# A nanobody against Marinococcus luteus glutaredoxin

The target was glutaredoxin from Marinococcus luteus: MVTLYTIDGCQDCWHWREMLEKNHISFREKNLFTDKQAVNDLLASIGEVKAPVLLCRKKQIPLSSVLASHC

The starting nanobody, numbered sequentially along its chain, was: QVKLEESGGGLVQAGGSLRLSCAASERLPDRYALAWFRQAPGAEREFVAVILLGSGATYYADSVKGRFTISRDNAKVTVYLQMNNLKREDTAVYFCAVTSRFFSVSKEEEYRYWGQGTQVTVSS

Computed backbone of the complex, before any changes:
Amino acid sequence: MVTLYTIDGCQDCWHWREMLEKNHISFREKNLFTDKQAVNDLLASIGEVKAPVLLCRKKQIPLSSVLASHC
Amino acid sequence: QVKLEESGGGLVQAGGSLRLSCAASERLPDRYALAWFRQAPGAEREFVAVILLGSGATYYADSVKGRFTISRDNAKVTVYLQMNNLKREDTAVYFCAVTSRFFSVSKEEEYRYWGQGTQVTVSS
Repeated sequence: MVTLYTIDGCQDCWHWREMLEKNHISFREKNLFTDKQAVNDLLASIGEVKAPVLLCRKKQIPLSSVLASHC
Repeated sequence: QVKLEESGGGLVQAGGSLRLSCAASERLPDRYALAWFRQAPGAEREFVAVILLGSGATYYADSVKGRFTISRDNAKVTVYLQMNNLKREDTAVYFCAVTSRFFSVSKEEEYRYWGQGTQVTVSS
């Protein structure tokens, strides 16, 4: 399961979401401002708080890898 | 326009504590991140701590983790930085700043509105 980490008003977040949807990738979305666990996920995985980020099984993965179905 | 005012700085002995306050001119929206940065003499400004006001999530620089705690009041008008076990290396001007947007929350260039700073001096 791929998880997309976002904030509101983020153009790159919108673009990544659209690319995932266009390519029929199943994913969960967590917003950093409304879900406290989202920040904890990022700190545990990559040690910093950024958006957008994709995690696959708690590891950061590039959008290109997700679109190529490497998750 | 959001105006920010820091207070609570001063002179303290190593091992001591101070609490900084960042008062906003109006209630801050849930979509805001409020961070503390600091700048020592002759150094670049560095990230200290941030709170994401909507979720209450917090994140700290490694150098202050376990010693500093960022918090907010329920009205989201004031954010605090509790600084314990202060070291000489913590001597700096401390700034609060807010942003509603970021790629990386710890980068100073992400922050739109800044306070004027409050001096913290830790003596030996």

All structures and outcomes described here were computed predictions, and none was confirmed by experiment.

## S55->I/F103->E

S55->I/F103->E amounted to a large downgrade in predicted binding. In the starting template, S55 of CDR2 hydrogen-bonded to the backbone of target L32 and F33 and lay against F33, T34 and K36. F103 of CDR3 rested on target K50, A51 and P52, with a backbone hydrogen bond to A51. The mutant could not be placed reliably. Either the lost hydroxyl or the exchange of a ring for a charge may have been responsible.

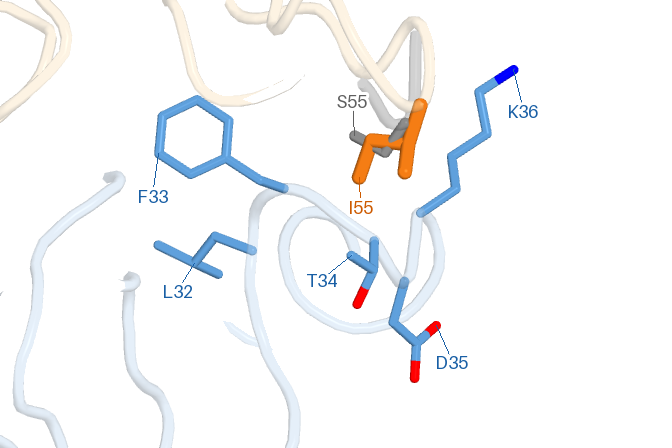
S55->I laid onto the template's pose, with the old side chain gray, the new one orange and target residues L32 to K36 blue. Only one of the repeated predictions is pictured each time, with dashes for its possible hydrogen bonds; the description keeps to bonds found in a majority of the models.

## R31->Q

The R31->Q mutant was predicted to engage the target far less strongly than the template did. R31 of CDR1 had formed a salt bridge with target D8, which neutral glutamine could not reproduce, and no dependable binding mode emerged. This template may have relied on the charge pair.

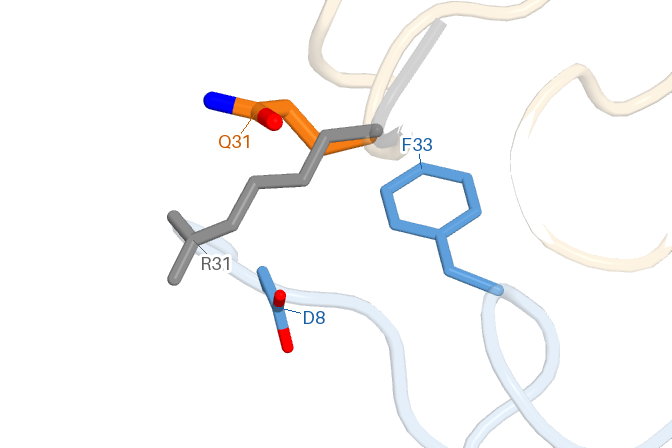
R31->Q beside target D8 and F33.

## A33->V/F103->S

For A33->V/F103->S, the modelled interface bound much worse, and its geometry was uncertain. The methyl group of binder A33, in CDR1, had sat against target F33. Valine may have crowded that ring, while serine removed the aromatic surface facing target K50 to P52. The two effects could not be separated.

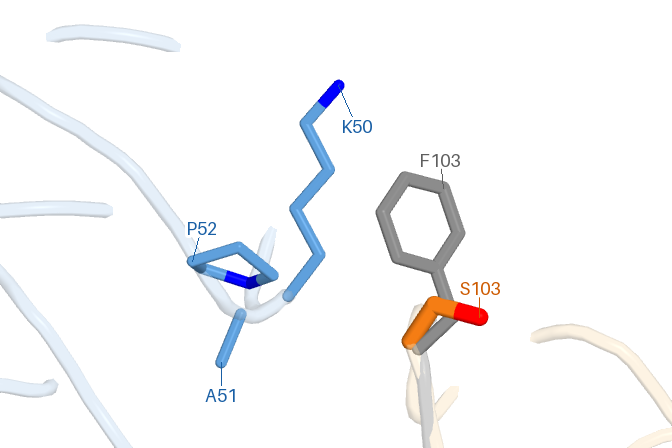
F103->S with target K50, A51 and P52.

## S55->G

The predicted outcome of S55->G was a large loss of engagement, with no convincing placement on the target. Glycine could in principle keep the backbone bond to target F33, but it had no hydroxyl to offer the L32 backbone. That loss, perhaps with added loop flexibility, was a plausible cause.

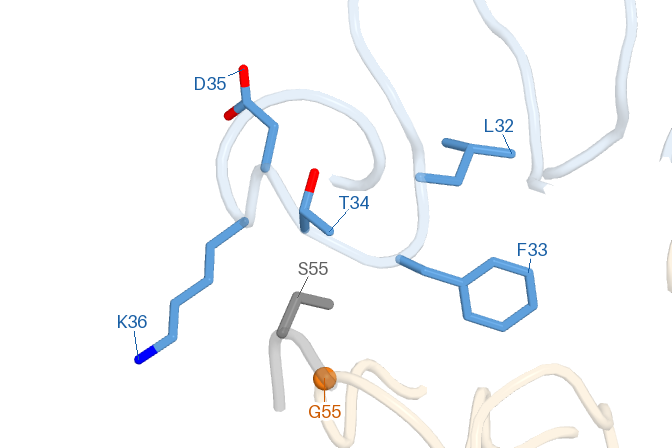
S55->G beside target residues L32 to K36.

## Y59->H

Y59->H was of interest because it improved predicted binding, and the mutant became the template. Y59 of CDR2 had contacted target L43, E48 and V49 and hydrogen-bonded to the G47 backbone. Histidine kept only the packing against L43 and V49. A smaller ring may have suited this hydrophobic pair, although the contacts alone did not explain the gain.

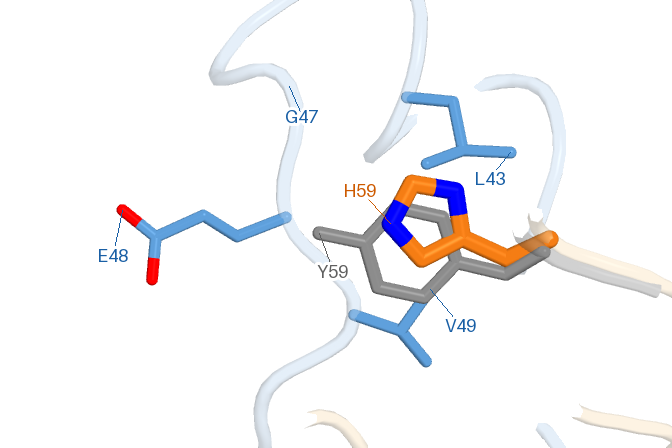
Y59->H with target L43, G47, E48 and V49.

## H59->W

After H59->W, computed binding deteriorated sharply. Histidine had fitted against target L43 and V49, whereas the tryptophan mutant found no well-defined position. Together with the tyrosine result, this suggested that the site favored a compact ring over extra hydrophobic surface.

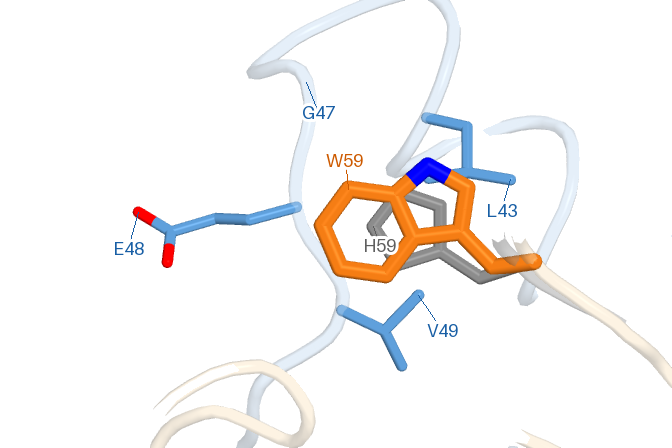
H59->W with target L43, G47, E48 and V49.

## G54->W

G54->W was a severe downgrade to expected binding. G54 of CDR2 had only grazed target F33, and with tryptophan the complex could not be modelled with confidence. The indole may have lacked room, or the loop may have needed backbone angles most accessible to glycine.

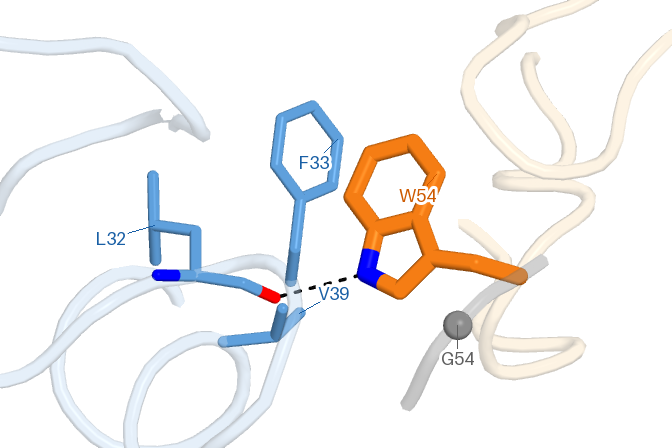
G54->W near target L32, F33 and V39.

## F102->N

The F102->N mutant engaged the target far more weakly than the template in the prediction, and its orientation was unresolved. F102 of CDR3 had nestled against target I7, L32, F33 and V49. A short, polar amide was probably a poor substitute on this nonpolar patch, where it would shed water with little compensation.

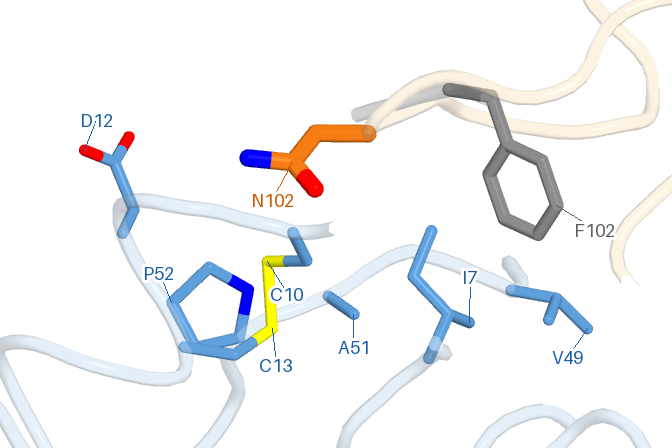
F102->N among target residues including I7, V49, A51 and P52.

## F103->Y

For F103->Y, the interface was predicted to bind better, and the mutation joined H59 in the template. By this stage the only clear contact of F103 was its backbone hydrogen bond with target A51, which tyrosine preserved. The mutation kept the ring and added a hydroxyl, but no new contact accounted for the improvement.

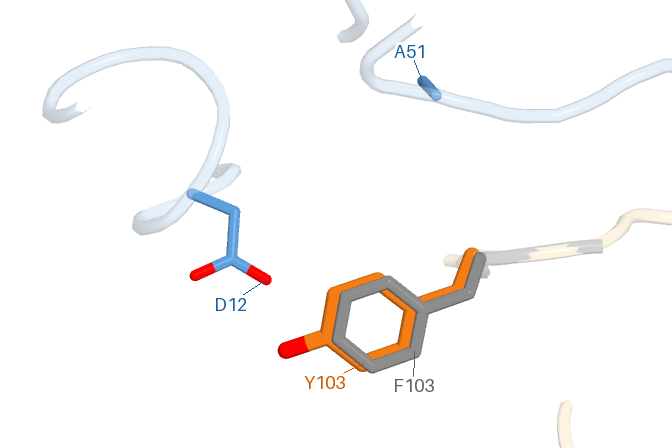
F103->Y with target D12 and A51.

## R31->Q in the Y59->H/F103->Y template

The computed outcome of R31->Q was now essentially no change, and the template kept arginine. R31 had leaned on target D8 and F33 and formed the salt bridge with D8. Glutamine merely brushed F33, while binder A33 and S55 gained packing against that residue. These contacts, or the two intervening mutations, may have made the charge pair dispensable. The cost of a mutation thus depended on its background.

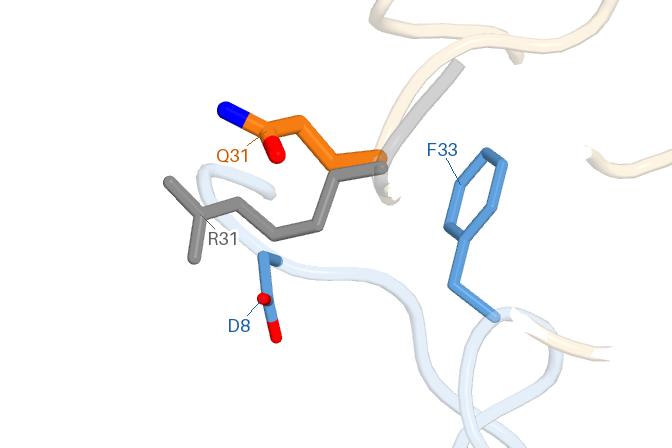
R31->Q in the later template, beside target D8 and F33.

## S104->M

S104->M was notable for leaving predicted binding about where it was, and it was not retained. S104 of CDR3 had skimmed target E48, V49 and K50. Methionine packed against E48 and K50, and binder R101 gained a hydrogen bond to the backbone of target G9. The cost of ordering a flexible side chain may have offset these additions.

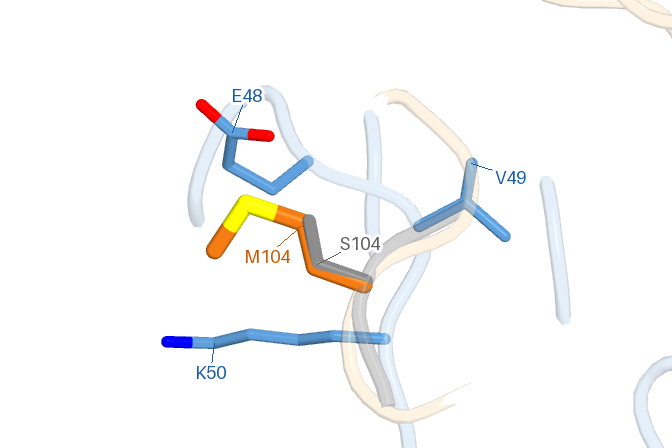
S104->M facing target E48, V49 and K50.

## S104->G

Modelled binding after S104->G fell steeply, and no reliable complex was obtained. Serine's slight contacts with target E48 to K50 hardly explained so large an effect. However, its neighbors Y103 and V105 both bonded to the target backbone, and a glycine between them may have loosened that pairing.

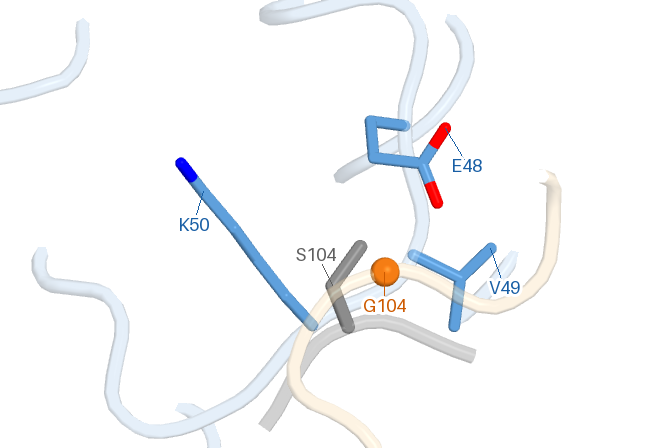
S104->G facing target E48, V49 and K50.

## V105->L

V105->L represented a major downgrade in predicted binding. At this CDR3 position, both valine and leucine packed against target V49 and shared a backbone hydrogen bond with it, so the contacts did not explain the loss. One possibility was that beta-branched valine better supported an extended backbone.

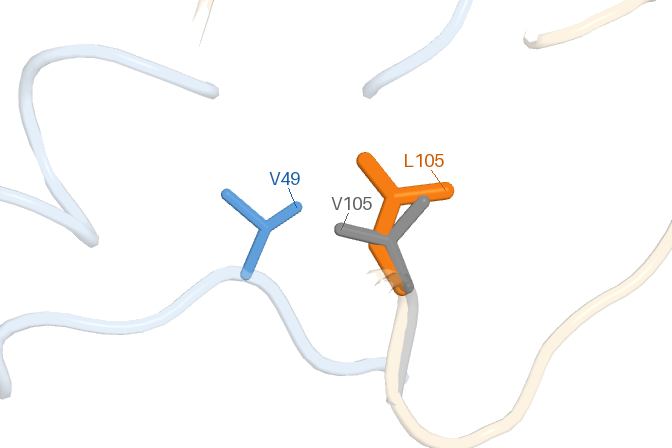
V105->L against target V49.

## G56->D/S104->T

The G56->D/S104->T mutant was predicted to engage the target more strongly than the template, and replaced it. D56 of CDR2, like the glycine before it, made only marginal contact with target K36, though its charge might have attracted the lysine. T104 packed against target E48 and K50, which serine had scarcely reached.

Elsewhere, binder S106 gained a hydrogen bond to target E48, and binder A33 and S55 settled against target F33 as R31 lost that contact. Threonine's branching may have steadied CDR3, but neither mutation was tested alone, so the gain belonged to the pair.

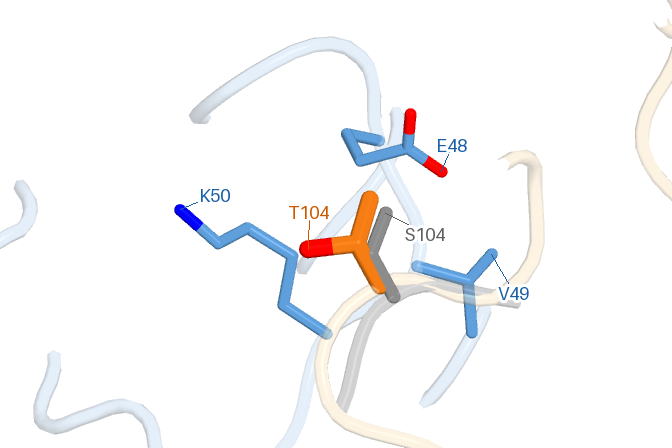
S104->T facing target E48, V49 and K50.

## A33->Y

The expected result of A33->Y was a heavy loss of engagement. Binder A33 had lain directly against target F33, and the mutant had no credible docked arrangement. Tyrosine probably overfilled the space, a reading consistent with the earlier double mutant containing valine here.

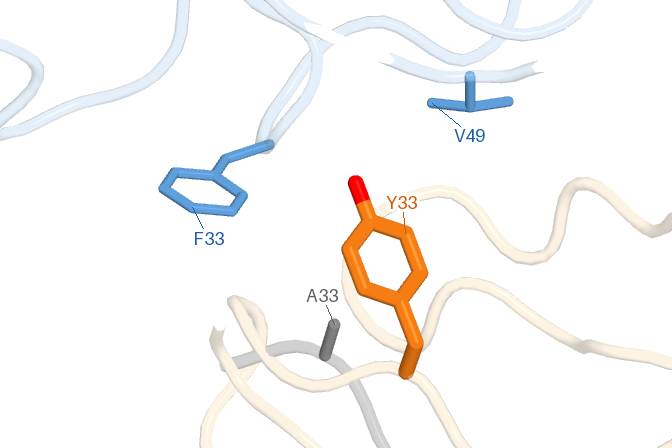
Binder A33->Y with target F33 and V49.

## L52->F

L52->F was instructive because it hardly moved predicted binding, and the template stood. L52 of CDR2 had contacted target L32 and F33, whereas phenylalanine reached F33, V39 and V49. Binder R31 gained contact with target T34, but A33 lost its packing on target F33, and S55 lost its hydrogen bonds to the target backbone. The new packing appeared to be paid for by disturbing its neighbors.

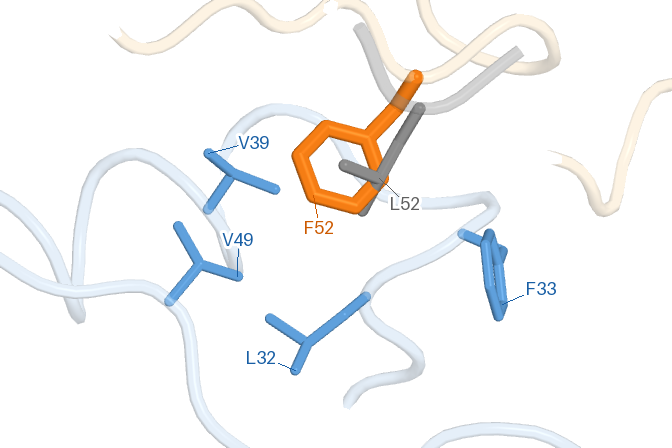
L52->F among target L32, F33, V39 and V49.

## The final design and the target's preferences

The best design carried G56->D/Y59->H/F103->Y/S104->T and, in a confidently modelled complex, was predicted to bind far better than the starting nanobody: QVKLEESGGGLVQAGGSLRLSCAASERLPDRYALAWFRQAPGAEREFVAVILLGSDATHYADSVKGRFTISRDNAKVTVYLQMNNLKREDTAVYFCAVTSRFYTVSKEEEYRYWGQGTQVTVSS

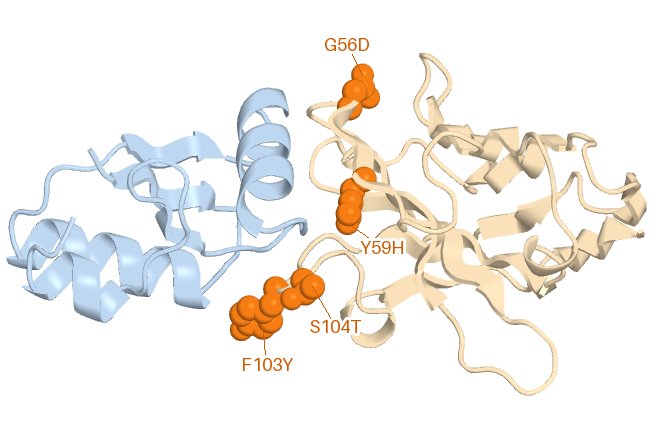
The final complex, with the target pale blue, the binder pale orange and side chains that differ from the start as orange spheres.

The predictions favored a binder that surrounded target F33 and its hydrophobic neighbors with an aromatic F102, a small A33 and a nonpolar residue at 52, where leucine and phenylalanine performed alike. In CDR2 they also favored serine at 55, bonded to the target backbone, and a compact histidine at 59 against target L43 and V49.

In CDR3, backbone pairing with target V49 and A51 fared best with tyrosine at 103 and valine at 105. Threonine at 104 was favored in combination with aspartate at 56. The R31 salt bridge appeared important at the start but was dispensable later.

The predictions argued against large aromatic residues at binder positions 33 and 54, tryptophan at 59, glycine at 55 or 104, asparagine at 102 and leucine at 105. Removing the ring at 103 also looked unfavorable, although it was tested only in double mutants.